Student: The target is glucosamine--fructose-6-phosphate aminotransferase from Pseudomonadota, possibly just one domain: MSEKFPMILLPASVGAWGADAFSSTLKAELERLRSDVLPIAHAVGAGNRLDDSDLGIIVNEVRSDESRIYARVGVFFAEIIDCVTCGGGSGMRDEAYCELSVTIDRATGEAGFVPL

The starting nanobody is: QVQLVESGGGLVQAGGSLRLSCAASGRTSKIRGMGWFRQAPGKEREFVAAIIRLIGETYYADSVKGRFTISRDNAKNTVYLQMNSLKPEDTAVYYCAASTEYTDELDKESKYAYWGQGTQVTVSS

This is the structural model for those sequences.
């Protein structure tokens, strides 16, 4: 993974702003980013591994001003809890959830993510 | 490999209440959400209510908001629909359904992989 925090663009979401499809578009764009970009690691317990293979997004709240769109989104994913008594195979998979604040520049599509 | 069994339907007078239950069995660990749909004679099946299993977030059709409450008991893999202030137009077969997707689109039938057989609710005037 890059140690740099690259600029992230959500062009489909910005293009859909004001349309009925905005929430479903934002959901789809964010799901394609996954944990490489979405800052969800804080919701995983110490020593556990993040599993984003089945990651899902819900859009809980959306608002905007002249320059930006603000969304509160829920992120569903999983953590793998290594089970010392299970013989060292697959760990236990447990459901995980956290919320993010998403800010999208209406002119450029540049997005920021803040854990809530 | 998920089976859903509804119960609690019946005949009730307008203004009355009923509580429907839906018990899930089988591979229930993959259930992410559960919902209720209903179909009156001669009409298309319509969404009633849904709940996201993990976080308890609920969704309701406008026609039932304030009168119906969906809840869940995750330990029993069961959801409930408390139906208050019942009206004759609530008369329908009520179907329980289960989704294996994380989604806020639980008002859409296409999101549900498993369906119960339905239970009749009849509201007399």
């Amino acid at each position: 993974m890059s140690e740099k925090f690259p600029m992230i663009l959500l062009p489909a979401s910005v293009g859909a702003w004001g349309a009925d499809a905005f929430s479903s578009t934002l959901k789809a764009e964010l799901e394609r980013l996954r944990s490489d970009v979405l800052p969800i690691a804080h919701a995983v317990g110490a020593g556990n591994r993040l599993d984003d293979s089945d990651l899902g997004i819900i859009v809980n709240e959306v608002r905007s001003d002249e320059s930006r769109i603000y969304a509160r989104v829920g992120v569903f994913f999983a953590e793998i809890i290594d089970c010392v008594t299970c013989g060292g195979g697959s760990g236990m998979r447990d459901e995980a959830y956290c919320e993010l604040s998403v800010t999208i520049d209406r002119a450029t599509g540049e997005a920021g993510f803040v854990p809530l | 490999q998920v089976q859903l069994v509804e119960s609690g339907g019946g005949l009730v007078q307008a203004g009355g209440s009923l509580r429907l239950s839906c018990a899930a069995s089988g591979r229930t660990s993959k259930i992410r959400g559960m919902g209720w749909f209903r179909q009156a004679p001669g009409k298309e099946r319509e969404f009633v209510a849904a709940i996201i299993r993990l976080i308890g977030e609920t969704y309701y059709a406008d026609s039932v908001k304030g009168r119906f409450t969906i809840s869940r008991d995750n330990a029993k893999n069961t959801v409930y629909l408390q139906m208050n202030s019942l009206k004759p137009e609530d008369t329908a077969v009520y179907y329980c359904a289960a989704s294996t997707e994380y989604t806020d689109e639980l008002d859409k039938e296409s999101k549900y992989a498993y369906w119960g057989q339905g239970t009749q609710v009849t509201v007399s005037s």

Tutor: The structures and binding effects here, however plausible, are predictions rather than measurements.

Student: Numbering sequentially along each chain, the first design has lysine in place of the binder's Tyr102 and aspartate in place of Glu105. Tyr102 lies against target Gly56 and Phe76 and hydrogen-bonds to Glu95 and, through backbone, Lys27. Glu105 grazes target Ser24. Does this hurt or help?

Tutor: It hurts predicted binding badly, leaving no reliable pose. Lysine's charge may suit Phe76 poorly, but either replacement could be responsible.

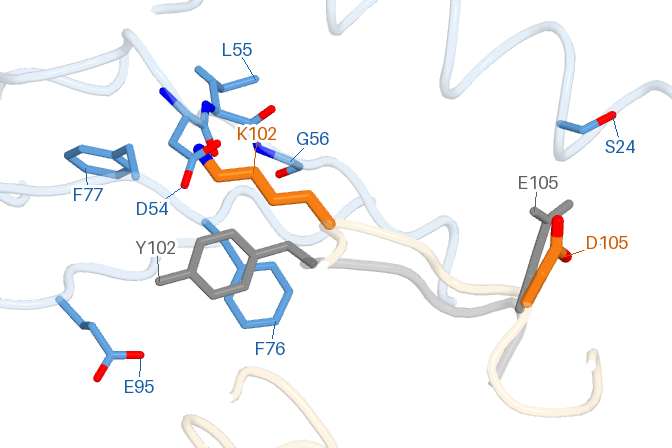
Lysine 102 and aspartate 105 (orange) overlay the old side chains (gray) in the earlier pose, near target Ser24, Phe76 and Glu95 (blue). Here and below, any dashes link polar atoms that lie close in one sampled model; the discussion ignores those that don't recur across predictions.

Student: With glycine in place of Leu54, which rests on target Phe76 and Glu95, would binding suffer?

Tutor: Yes, predicted binding suffers greatly, and no convincing complex forms. Glycine probably removes useful nonpolar packing and loosens the CDR2 loop.

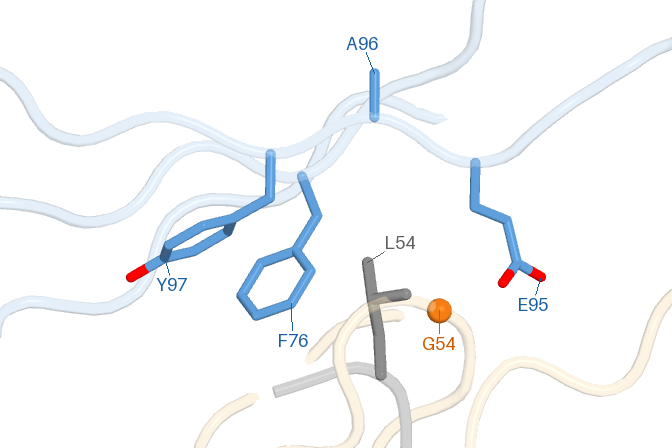
Glycine replaces Leu54, near target Phe76 and Glu95.

Student: Ile52 touches target Phe76, and Asp104 touches target Ile58. Verdict on valine in place of Ile52 and proline in place of Asp104?

Tutor: Strongly detrimental in the model, with the binder's placement uncertain. Valine may fall short of Phe76, or proline may distort CDR3.

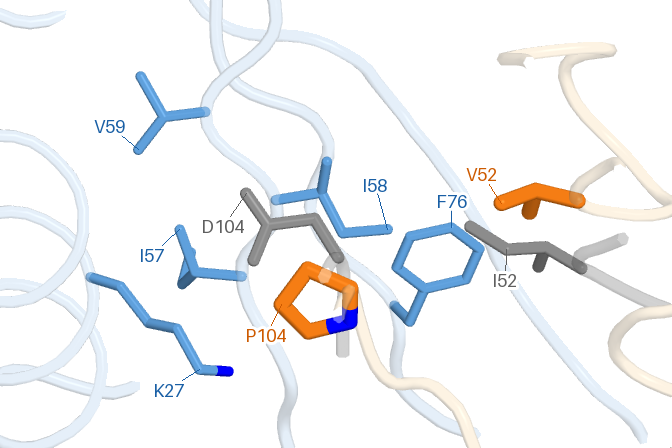
Valine 52 and proline 104 appear with target Ile58 and Phe76.

Student: Weaker or stronger with asparagine in place of Ile52 and lysine in place of Tyr102? Both old residues contact target Phe76.

Tutor: Much weaker, as predicted, with no dependable pose. Two polar replacements plausibly make poor partners for that aromatic ring.

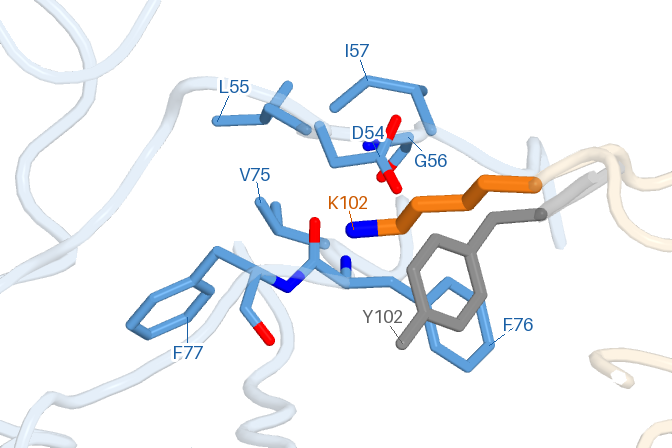
Lysine 102 is overlaid on the earlier pose, near target Gly56 and Phe76.

Student: Does aspartate in place of Tyr102, with methionine in place of Asp104, hurt or help? The originals touch target Phe76 and Ile58, respectively.

Tutor: It hurts computed binding severely, and the pose is unresolved. Burying a carboxylate beside Phe76 could be costly, though methionine may contribute.

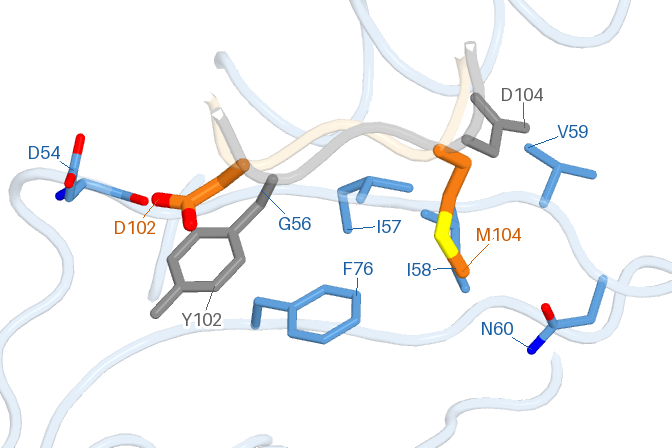
Aspartate 102 and methionine 104 are overlaid on the earlier pose, near target Ile58 and Phe76.

Student: Arg53 forms a salt bridge with target Glu95, while the binder's Tyr59 has no lasting contact. Would binding suffer with tyrosine in place of Arg53 and tryptophan in place of Tyr59?

Tutor: Yes, it is expected to suffer heavily. Without a trustworthy pose, the lost charge and added bulk are only possible causes.

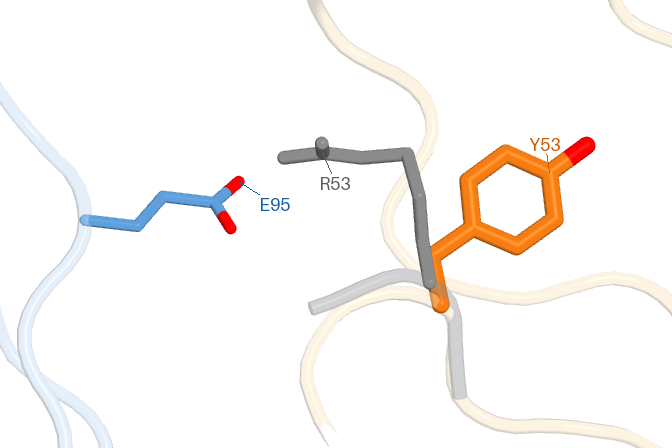
Tyrosine replaces Arg53, near target Glu95.

Student: Verdict on alanine in place of Tyr102, removing the ring by target Phe76 and the hydrogen bond to Glu95?

Tutor: Beneficial in the prediction, making this the best design so far. Alanine keeps the backbone bond to target Lys27 and the packing against Gly56 and Phe76, so the ring seems dispensable. Binder Arg53 loses its salt bridge, but binder Arg32 now touches target Glu95 and bonds to Asp54's backbone, while binder Ser29 gains a backbone bond to target Arg93. That CDR1 rearrangement may explain the gain.

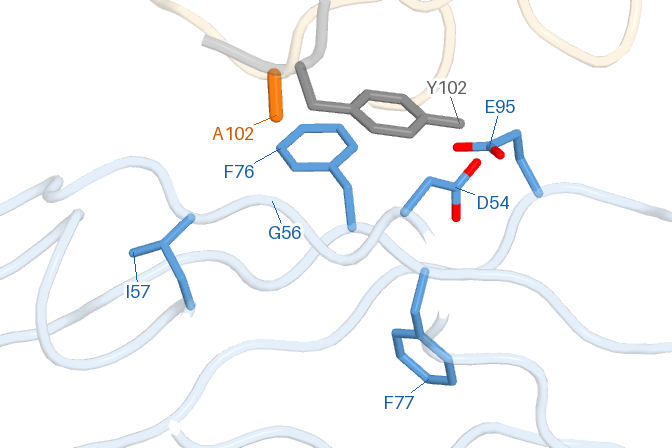
Alanine replaces Tyr102, near target Gly56, Phe76 and Glu95.

Student: Building on that, weaker or stronger with leucine in place of Ile52 and tyrosine back in place of Ala102, both neighbors of target Phe76?

Tutor: Far weaker in the model. Leucine leaves Phe76 and only brushes target Ile58. Arg53's bridge returns, and the new CDR1 contacts vanish. Isoleucine's shape may matter, although the reversal at 102 probably costs something too.

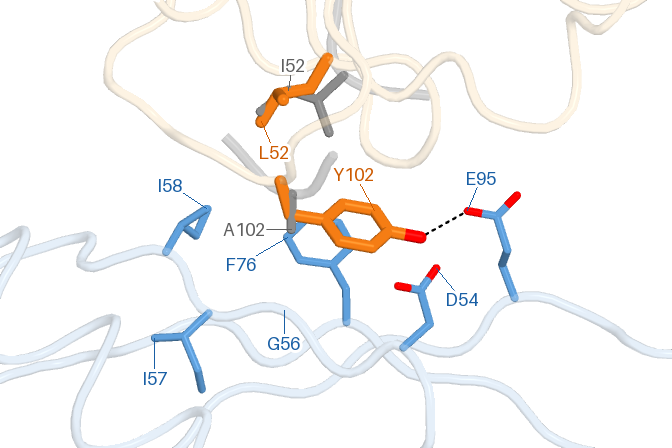
Leucine 52 and tyrosine 102 appear with target Ile58 and Phe76.

Student: Does arginine in place of Glu57, with asparagine in place of Asp104, hurt or help? Glu57 has no stable partner, and Asp104 leans on target Ile58.

Tutor: It helps predicted binding, so both join Ala102 in the best design so far. Arg57 forms a salt bridge with target Glu99 and a hydrogen bond with Asn60, despite the target's positive Arg72 nearby. Asn104 keeps Ile58 and bonds to target Val59's backbone. Binder Arg53 regains its bridge, Ser29 loses its bond, and Arg32 leaves target Glu95 and the like-charged Arg93. Either replacement's new bonds could drive the improvement.

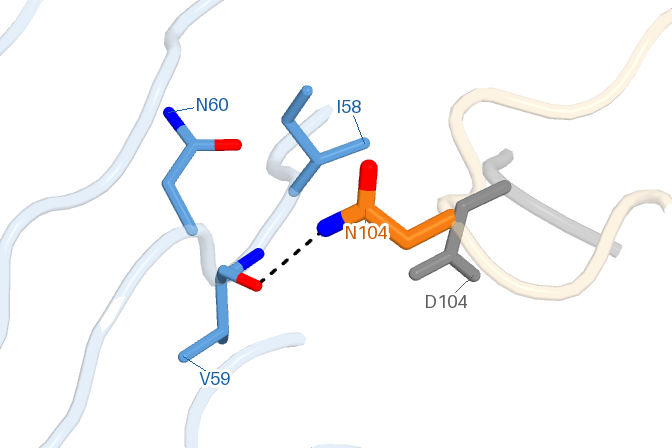
Asparagine replaces Asp104, near target Ile58, Val59 and Asn60.

Student: Would binding suffer with glutamate in place of Asn104, the partner of target Ile58 and Val59?

Tutor: Yes, modelled binding suffers. Ile58 packing survives, but the Val59 bond goes, perhaps because glutamate lacks asparagine's hydrogen-bond donor. Binder Arg53 and Arg57 also lose their salt bridges, while Arg32 gains one with target Glu95, touches Phe76 and nears Arg93.

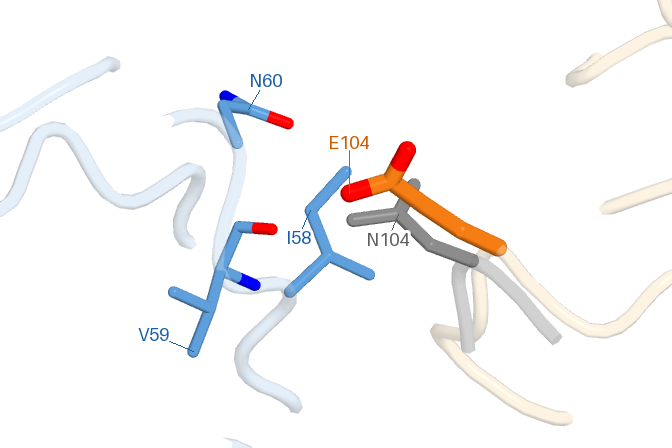
Glutamate replaces Asn104, near target Ile58 and Val59.

Student: Verdict on lysine in place of Arg32 and serine in place of Asn104? Arg32 holds target Asp54 by side chain and backbone, and Asn104 holds target Ile58 and Val59.

Tutor: Detrimental, as computed. Lysine keeps only the salt bridge, while serine loses Val59 and hardly reaches Ile58. Both give up a bond to the target's backbone, which likely explains the decline.

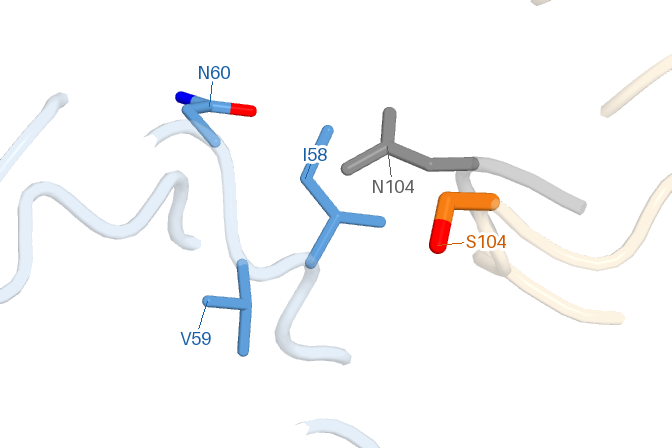
Serine replaces Asn104, near target Ile58 and Val59.

Student: Weaker or stronger with lysine in place of Ile52 and isoleucine in place of Ala102? Both originals meet target Phe76, and Ala102 also meets Gly56 and Lys27.

Tutor: Far weaker by prediction, with no settled pose. A charge beside Phe76 may be unwelcome, or branching at 102 may crowd the target's backbone.

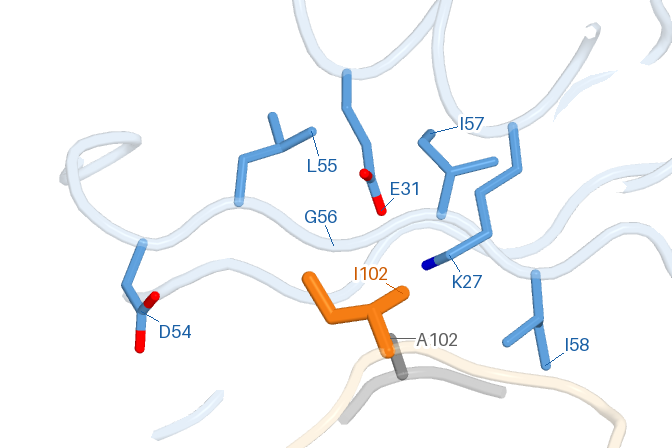
Isoleucine 102 is overlaid on the earlier pose, near target Lys27 and Gly56.

Student: Does lysine in place of Arg53, with histidine in place of Ala102, hurt or help? Arg53 pairs with target Glu95, and Ala102 sits by target Lys27, Gly56 and Phe76.

Tutor: It helps in the prediction, and both enter the best design so far. Histidine keeps alanine's contacts and bonds to target Asp54's backbone, which binder Arg32 releases. Lys53 has no steady partner, and Arg32 takes over the Glu95 bridge. Histidine may suit this spot by combining packing with a polar bond, though its effect isn't isolated.

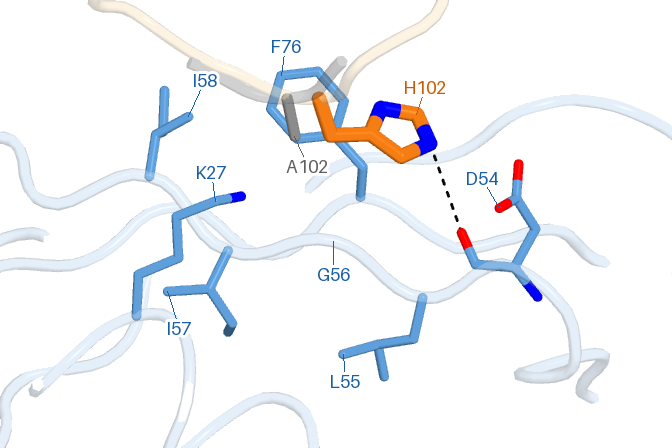
Histidine replaces Ala102, near target Lys27, Asp54, Gly56 and Phe76.

Student: Would binding suffer with alanine in place of Leu54 and glutamine in place of Ile55? Leu54 covers target Phe76, Glu95 and Ala96, and Ile55 covers target Phe76 and Tyr97.

Tutor: Yes, predicted binding drops sharply, and no credible pose remains. Shrinking one side chain and making the other polar probably undermines the hydrophobic patch.

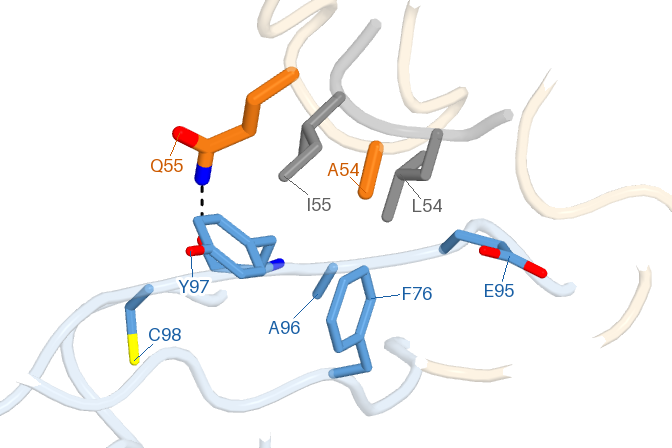
Alanine 54 and glutamine 55 appear with target Phe76, Ala96 and Tyr97.

Student: Verdict on leucine in place of Asn104, which touches target Ile58 and bonds to Val59?

Tutor: Highly detrimental in the model. Leucine still touches Ile58, but the Val59 bond disappears, as does binder His102's bond to target Asp54. Since the sizes are similar, the polar amide appears to be what matters.

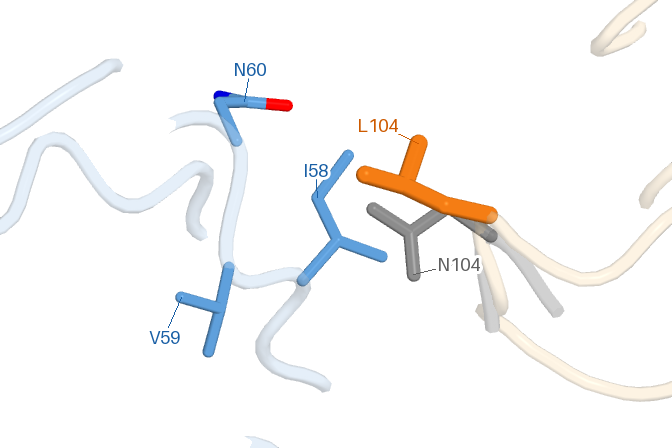
Leucine replaces Asn104, near target Ile58 and Val59.

Student: Weaker or stronger with tyrosine in place of Ile55, beside target Phe76 and Tyr97, and histidine in place of Asn104, beside target Ile58 and Val59?

Tutor: Much weaker, as computed, and the binder cannot be placed reliably. Either ring might be too bulky for its site.

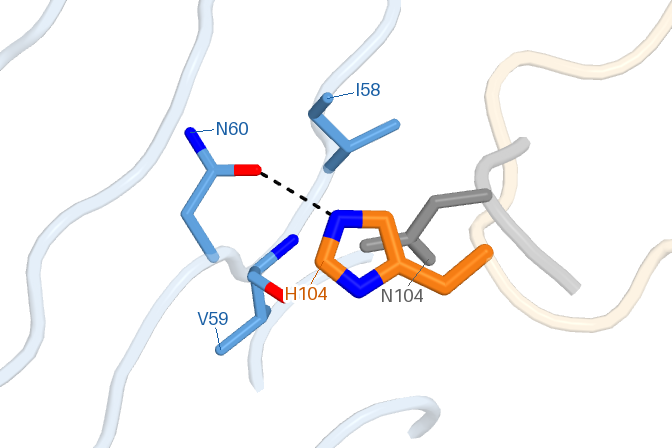
Histidine replaces Asn104, near target Ile58, Val59 and Asn60.

Student: Does phenylalanine in place of Leu54, with alanine in place of Thr103, hurt or help? Leu54 contacts target Phe76, Glu95 and Ala96, while Thr103 skims target Ile58.

Tutor: It hurts predicted binding greatly, with no clear pose. Phenylalanine may overfill leucine's space, though losing threonine could also alter CDR3.

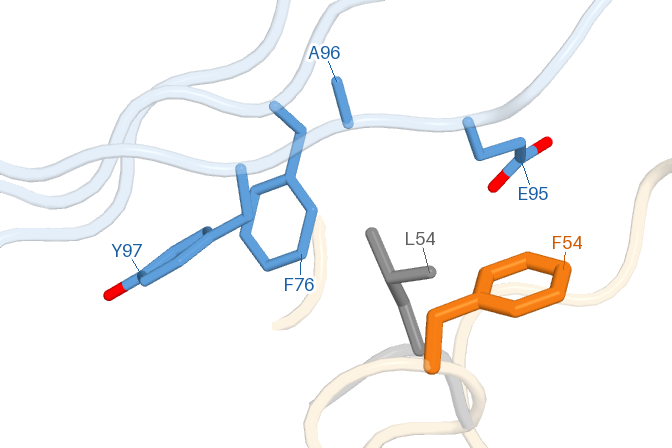
Phenylalanine 54 is overlaid on the earlier pose, near target Phe76, Glu95 and Ala96.

Student: Which design is best overall?

Tutor: The one carrying Lys53, Arg57, His102 and Asn104, which has a confidently modelled interface and is predicted to bind far better than the start: QVQLVESGGGLVQAGGSLRLSCAASGRTSKIRGMGWFRQAPGKEREFVAAIIKLIGRTYYADSVKGRFTISRDNAKNTVYLQMNSLKPEDTAVYYCAASTEHTNELDKESKYAYWGQGTQVTVSS

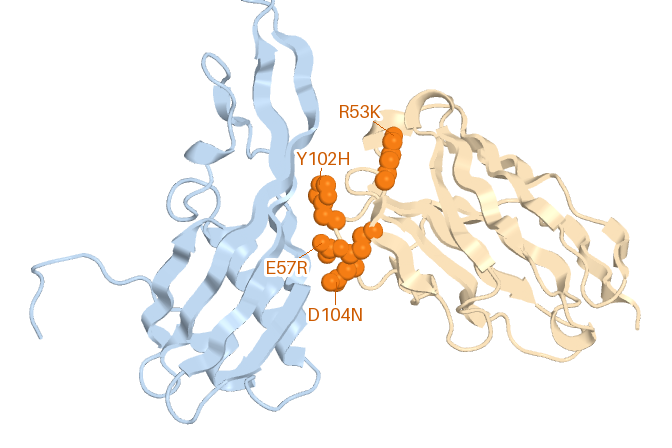
The final complex shows the target in pale blue, the binder in pale orange and the changed side chains as orange spheres.

Student: What does this target want from a binder?

Tutor: The predictions favor aliphatic Ile52, Leu54 and Ile55 around target Phe76, surrounded by polar links: Arg32 to target Asp54 and Glu95, Arg57 to target Asn60, Tyr97 and Glu99, and Asn104 to target Val59's backbone. At binder position 102, they favor alanine or, alongside Lys53, histidine, lying against target Gly56 and Phe76 with a backbone bond to Lys27.

They argue against glycine at binder position 54 and against giving up the amide at 104. More tentatively, since those replacements come in pairs, they discourage reshaping the aliphatic trio, making it polar, or putting a charge at 102.